Q: The target is the bacterial biotin carboxyl carrier protein of acetyl-CoA carboxylase: MDLEQLKSLLKAFDEHSLTELTLKKDDEKIIIRREPAQVAATHPVSPPIVTSATSMAAPGAAPHEQAAAEGEAKEEEGEYITSPFVGTFYRAPSPTAKPFVEKGEAVQSGQPLCIVEAMKLMNEIEAEFPCTILDILVENGKPVEYGQRLFKIKRG

The starting minibinder is: SMSIKELLDRLIEIMEASPKLSEADLAEIYELLERLARAAAGRDPEVEEMAYQFMRPVKGNMKKGLSKSTHRNMLKFLRYFRAQQ

Backbone model:
């Protein structure tokens, strides 16, 4: 197996959100695995805390923004609707259709908000309670991961 | 040991039995998904992936239960892959 074949296989592994891939050749067995909690290998290695990303941007800076970021983050005021699956985010049922919801729109329980396409199936994500869409955090047609925030909302 | 077909049938049966799944139901579903992932490993990568994807929301919602849309979407996936067996 040459390097180009390996890169294609790894890309397919990430693209289909696989957790384990086993290849067996005569004398070789290749197993590719990832932890369920691990972010897919499509993003660069990042520090587990925001402060590490900030330190790259400010090499001579004062103490890291960890504490300041928490104060600026407004202490858990927002609620979010997250993706239950790895897939592709769509704001509308078709390319020419009106989006399910817009920023600032009040929605009712059971109202469709978006589609997450996973494993060849379109999954409508609905509001579980009445709420107002404060922000839409993902662009149409972009990949999303399990637990990724899709909408910022306020109940009511 | 149960086959992929039998595991899918059992999962569908449990999820269809009630519109609101209890913590005990979700615990059983989680165990069946683990068994499904193992049974599909090396045989049906799409079913294996589905099983792993569903284990996370089931585990994360064990006490409060699955949302209606997640419940419906999971059933849709289970039925889709069962029909292909």
């Amino acid at each position: 197996m040459d390097l180009e074949q390996l890169k294609s296989l790894l890309k397919a592994f990430d693209e289909h959100s696989l957790t384990e891939l086993t290849l067996k050749k005569d004398d070789e067995k290749i197993i590719i695995r990832r932890e369920p909690a691990q972010v897919a290998a499509t993003h660069p290695v990042s520090p587990p805390i925001v402060t590490s990303a900030t330190s790259m941007a400010a090499p001579g800076a004062a103490p890291h923004e960890q504490a300041a970021a928490e104060g600026e983050a407004k202490e858990e005021e927002g609620e979010y609707i997250t993706s239950p699956f790895v897939g592709t985010f769509y704001r509308a049922p078709s390319p020419t259709a009106k989006p399910f919801v817009e920023k600032g729109e009040a929605v009712q329980s059971g109202q469709p908000l978006c589609i997450v396409e996973a494993m060849k199936l379109m999954n409508e994500i609905e509001a579980e309670f009445p709420c107002t869409i404060l922000d839409i955090l993902v662009e149409n047609g972009k990949p999303v991961e399990y637990g990724q925030r899709l909408f910022k909302i306020k109940r009511g | 040991s149960m086959s992929i077909k039998e595991l899918l049938d059992r999962l569908i049966e449990i999820m269809e039995a009630s519109p609101k799944l209890s913590e005990a139901d979700l615990a059983e579903i989680y165990e069946l998904l683990e068994r499904l992932a193992r049974a599909a490993a090396g045989r049906d990568p799409e079913v294996e992936e589905m099983a792993y994807q569903f284990m996370r929301p089931v585990k994360g919602n064990m006490k409060k239960g699955l949302s209606k849309s997640t419940h419906r979407n999971m059933l849709k996936f289970l039925r889709y892959f069962r029909a292909q067996q």

A: All structures and effects on binding here are computed predictions, not measurements.

Q: The first step is p.Ser69His, in the binder's helix 4, where serine rests against target Glu126. What happens?

A: It is predicted to be damaging and is dropped. The binder has no reliable placement, perhaps because the ring needs more room than serine.

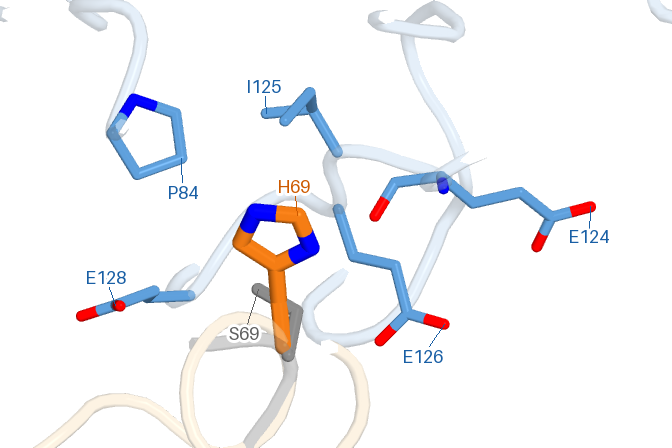
Binder p.Ser69His near target Glu126 and Glu128, with the old side chain gray, the new orange and target residues blue. Throughout, dashed lines are the polar contacts of just the one model drawn; the discussion ignores those that don't recur across predictions.

Q: What about p.Ser67Pro + p.Lys68Arg? Loop residue Ser67 touches target Glu128, which Lys68 in helix 4 only grazes.

A: The pair comes out ahead in the prediction and becomes the running best. Pro67 keeps the contact, while Arg68 hydrogen-bonds to target Ser109 and, through its backbone, to Glu128. Those bonds or a stiffer loop may help, but neither replacement is isolated.

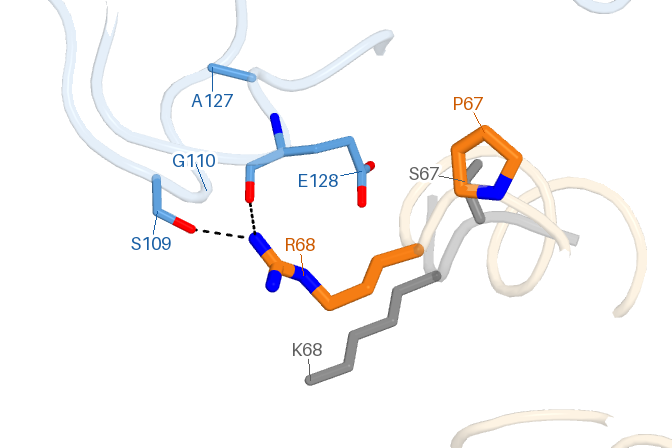
Binder p.Ser67Pro + p.Lys68Arg near target Ser109 and Glu128.

Q: And p.Leu8Ile, in helix 1, where leucine has no lasting target contact?

A: This is predicted to be advantageous and joins the running best. Isoleucine makes no lasting contact either, so the interface offers no explanation.

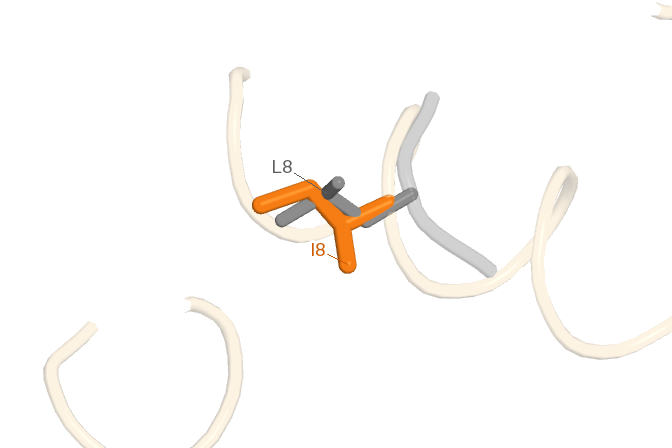
Binder p.Leu8Ile, with no target residue close enough to draw.

Q: Met74 in helix 4 lies against target Phe85. How does p.Met74Gln fare?

A: It falls far behind in the prediction and is discarded. Glutamine still reaches Phe85, but a polar amide probably suits that aromatic ring less than methionine does.

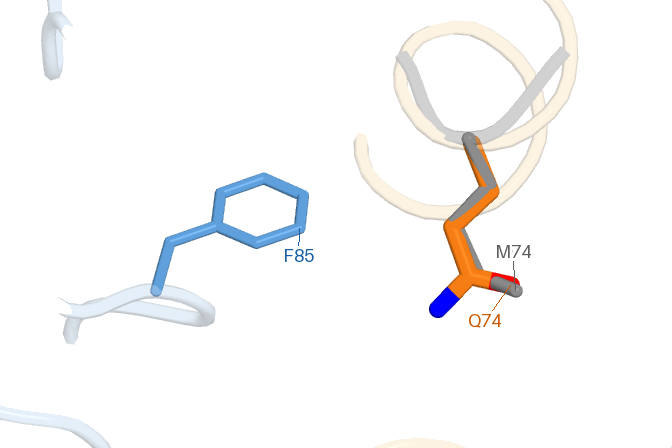
Binder p.Met74Gln beside target Phe85.

Q: Next is p.Pro67Ser + p.Arg68Lys. Pro67 touches target Glu128, and Arg68's backbone bonds to it.

A: The reversal comes out behind in the prediction, so proline and arginine stay. Ser67 still touches Glu128, but Lys68 has no lasting contact, suggesting that the lost bond matters.

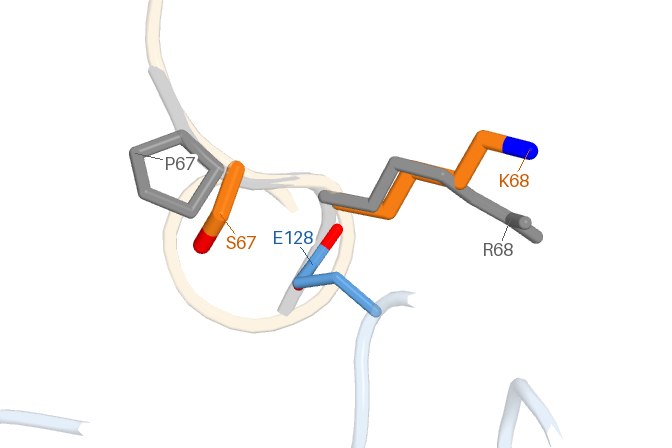
Binder p.Pro67Ser + p.Arg68Lys near target Glu128.

Q: What does p.Lys59Arg do in helix 3, where lysine makes no persistent target contact?

A: It is predicted to be tolerated, with essentially no change, and is not kept. Arginine preserves the charge and likewise finds no regular partner.

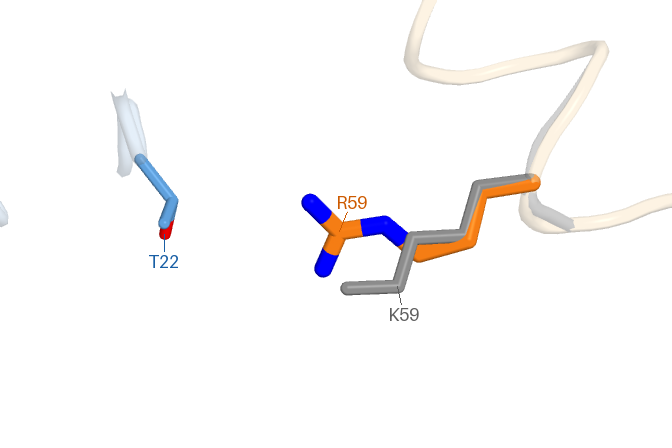
Binder p.Lys59Arg with target Thr22.

Q: Thr70 in helix 4 just brushes target Pro84 and Phe85. What of p.Thr70Phe?

A: The prediction puts it far behind, and threonine stays. The ring presses against both residues, and binder Ser69 gains a hydrogen bond to target Glu128. However, binder Met74 loses target Phe85, and binder Arg56 loses its backbone bond to target Tyr146. The bulk seems to displace existing contacts.

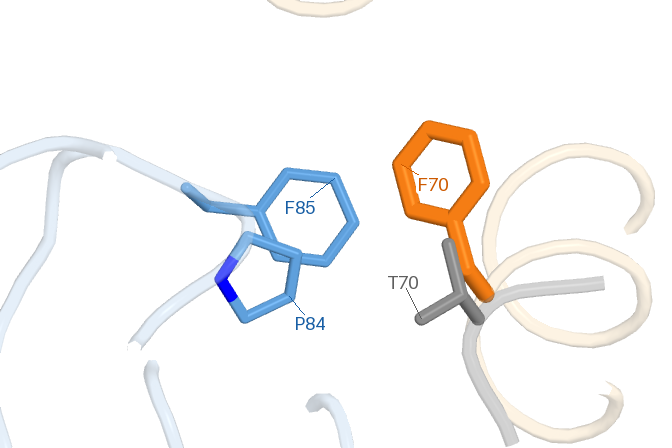
Binder p.Thr70Phe beside target Pro84 and Phe85.

Q: How about p.Arg72Ile, in helix 4, where arginine forms a salt bridge with target Glu126?

A: That is predicted to be damaging and is set aside. Isoleucine has no lasting contact, and binder Phe77 slips off target Phe85. Losing the charge pair is the likely cost.

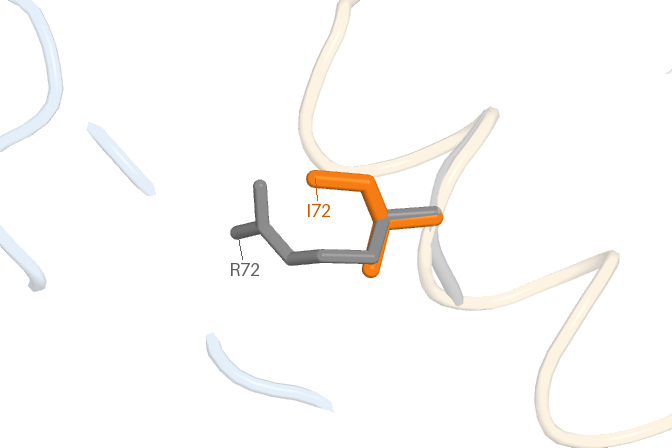
Binder p.Arg72Ile, with no target residue close enough to draw.

Q: Now p.Glu49Met + p.Gln53Val, in helix 3. Both old residues touch target Met119, and Gln53 also touches target Val86 and hydrogen-bonds to its backbone.

A: Together they are predicted to be severely damaging and are dropped. No dependable binding arrangement emerges. Valine's side chain cannot hydrogen-bond, which may matter, though Met49 could contribute too.

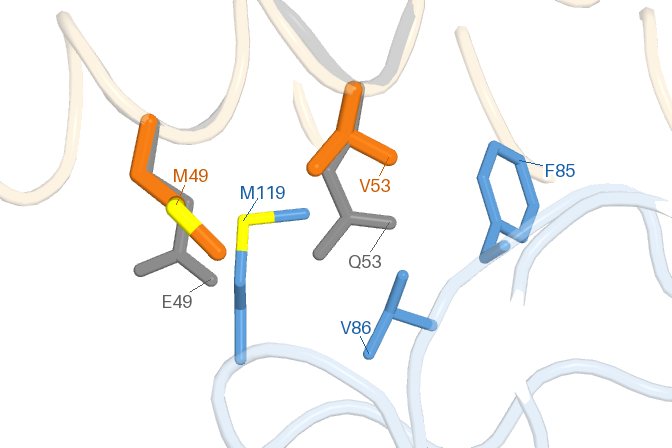
Binder p.Glu49Met + p.Gln53Val laid onto the earlier pose, near target Val86 and Met119.

Q: And p.Glu46Trp + p.Phe77Tyr? Glu46 in helix 3 forms a salt bridge with target Lys120. Phe77 in helix 4 contacts target Phe85, Ala118, Met119, Leu121 and Asn123.

A: This pair comes out behind in the prediction and is not kept. Trp46 lies against target Met119 and Lys120, without the salt bridge. Tyr77 loses target Phe85 but hydrogen-bonds to Asn123 and the backbones of Ala118 and Leu121. Binder Gln53 and Lys76 also gain contacts. The additions apparently fail to offset the losses, though neither replacement can be singled out.

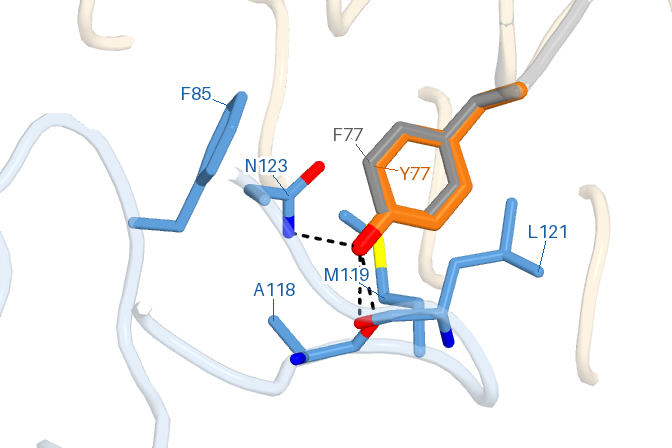
Binder p.Phe77Tyr among target Phe85, Met119, Leu121 and Asn123.

Q: What follows from p.Arg56Lys + p.Pro67Lys? Arg56 in helix 3 touches target Tyr146 and bonds to it through the binder backbone, while Pro67 touches target Glu128.

A: The combination is predicted to be damaging, so the running best stands. The lysines retain all those contacts, leaving the decline unexplained.

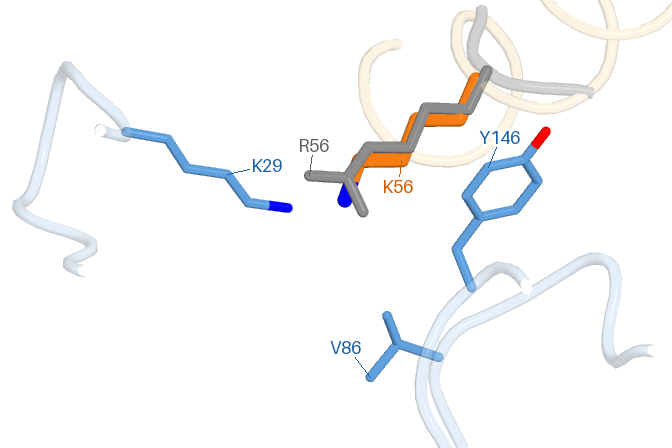
Binder p.Arg56Lys near target Val86 and Tyr146.

Q: Consider p.Gln53Phe + p.Ser69His. Gln53 engages target Val86 and Met119, and Ser69 meets target Glu126.

A: They land far behind in the prediction and are discarded. The binder's placement is uncertain, as it is with His69 alone, so Phe53's share is unclear.

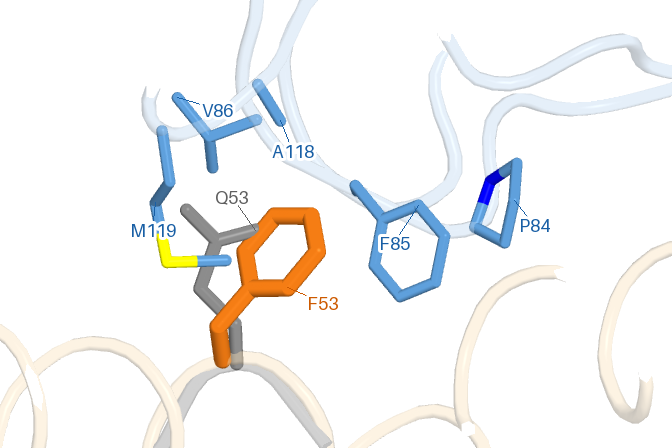
Binder p.Gln53Phe laid onto the earlier pose, near target Phe85, Val86 and Met119.

Q: What about p.Gln53Asn alone, at the residue that bonds to target Val86's backbone?

A: It is predicted to be severely damaging, and glutamine stays. Asparagine loses the bond and only skims target Pro84, Phe85, Val86 and Met119. Being one carbon shorter, it probably struggles to bond and pack at once.

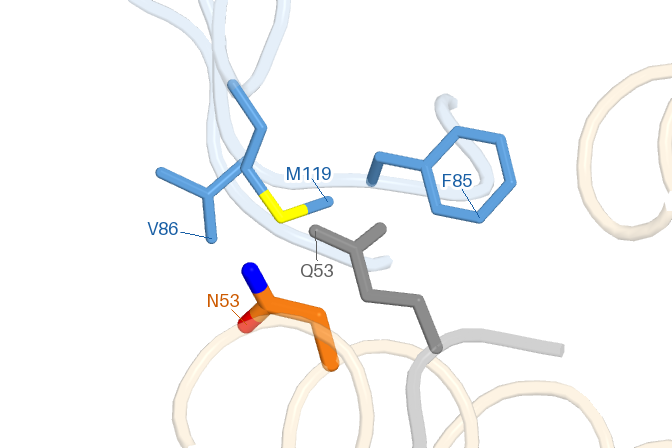
Binder p.Gln53Asn near target Phe85, Val86 and Met119.

Q: And p.Glu49Ala + p.Gln53Asn, where both old residues touch target Met119 and Gln53 bonds to target Val86?

A: The pair comes out far behind in the prediction and is dropped. Ala49 hardly reaches Met119. Asn53 does bond to the Val86 backbone and touches target Phe85, but no longer rests on Val86 or Met119. Binder Thr70 gains contact with Phe85 while binder Phe77 loses it. The bond alone seems insufficient without glutamine's reach.

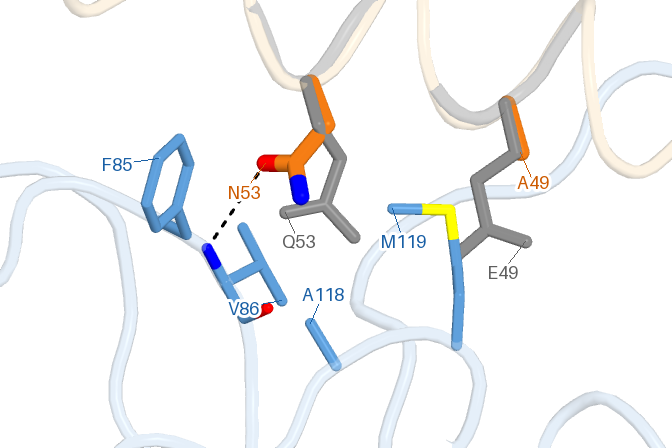
Binder p.Glu49Ala + p.Gln53Asn near target Phe85, Val86 and Met119.

Q: How does p.Ser69Thr do, at the serine lying against target Glu126?

A: The prediction places it behind, so serine remains. Threonine trades Glu126 for contact with target Ile125 and side-chain and backbone hydrogen bonds to target Glu128. Together with the histidine result, this suggests that larger side chains fit poorly here.

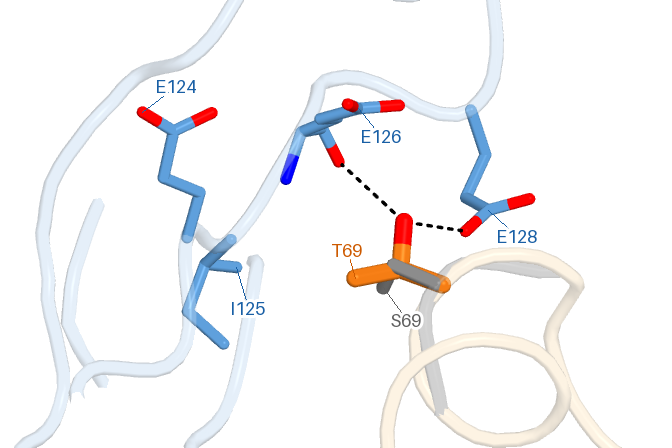
Binder p.Ser69Thr near target Ile125, Glu126 and Glu128.

Q: What about p.Phe77Ile, where the ring contacts target Phe85, Ala118, Met119, Leu121 and Asn123?

A: It is predicted to be strongly advantageous and becomes the running best. Isoleucine keeps only the hydrophobic partners Phe85, Met119 and Leu121. Binder Phe54 gains target Met119, while binder Glu49 loses it and binder Asn73 loses target Phe85. A smaller nonpolar side chain may let the helices settle better against this patch.

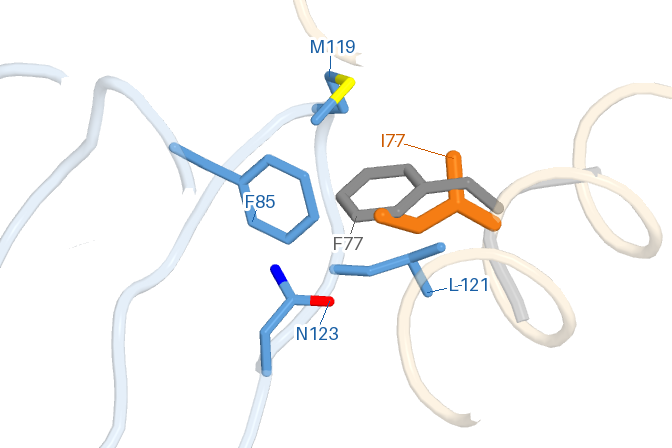
Binder p.Phe77Ile among target Phe85, Met119 and Leu121.

Q: And p.Tyr30Ser + p.Tyr80Phe? Tyr30 in helix 2 has no lasting target contact, and Tyr80 in helix 4 leans on target Leu121.

A: They are predicted to be tolerated, finishing about level, and are not kept. Ser30 remains without a partner. Phe80 touches target Leu121 and Lys120, and binder Glu46 adds packing against Lys120. The hydroxyl at position 80 appears dispensable.

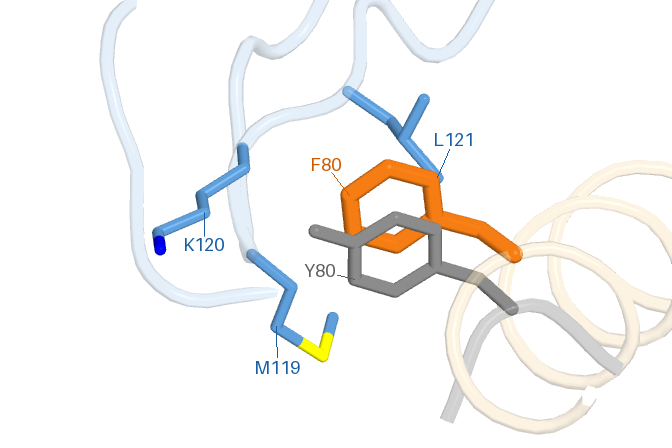
Binder p.Tyr80Phe near target Lys120 and Leu121.

Q: Which design is best overall?

A: The one carrying p.Leu8Ile + p.Ser67Pro + p.Lys68Arg + p.Phe77Ile, which comes out far ahead of the start, with a confidently predicted interface.

Its sequence is: SMSIKELIDRLIEIMEASPKLSEADLAEIYELLERLARAAAGRDPEVEEMAYQFMRPVKGNMKKGLPRSTHRNMLKILRYFRAQQ

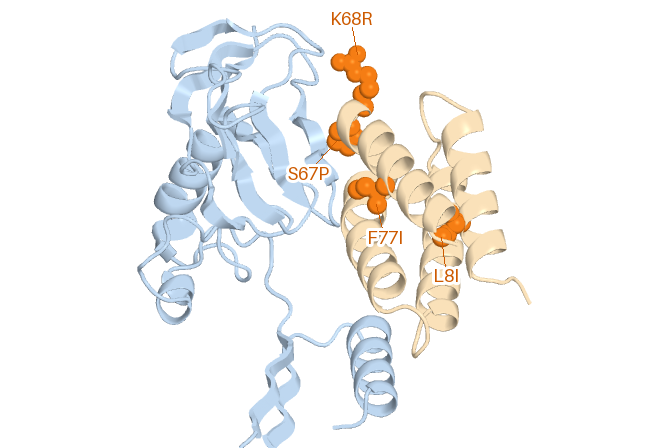
The final complex, with the target pale blue, the binder pale orange and side chains that differ from the start as orange spheres.

Q: What does this target want from a binder?

A: The predictions favor nonpolar cover from helices 3 and 4 over target Phe85, Met119 and Leu121. Binder Met50, Phe54, Met74, Ile77 and an aromatic ring at 80 supply it, with isoleucine clearly preferred to phenylalanine at 77.

Around that patch, they favor glutamine at binder position 53, long enough to bond to target Val86's backbone while touching Met119. Binder Asn73 and Lys76 bond to the target backbone at Glu124 and Met122, and binder Arg56 and Pro57 meet target Tyr146. Charges are complementary: binder Glu46 pairs with target Lys120, and binder Arg68 and Arg72 with target Glu126. The Pro67 and Arg68 pair is favored beside target Glu128.

The predictions argue against enlarging binder Ser69, putting a ring at 70, shortening Gln53, placing an amide at 74 or removing the charge at 72. Extra contacts alone do not make a better predicted binder, especially when they displace existing ones.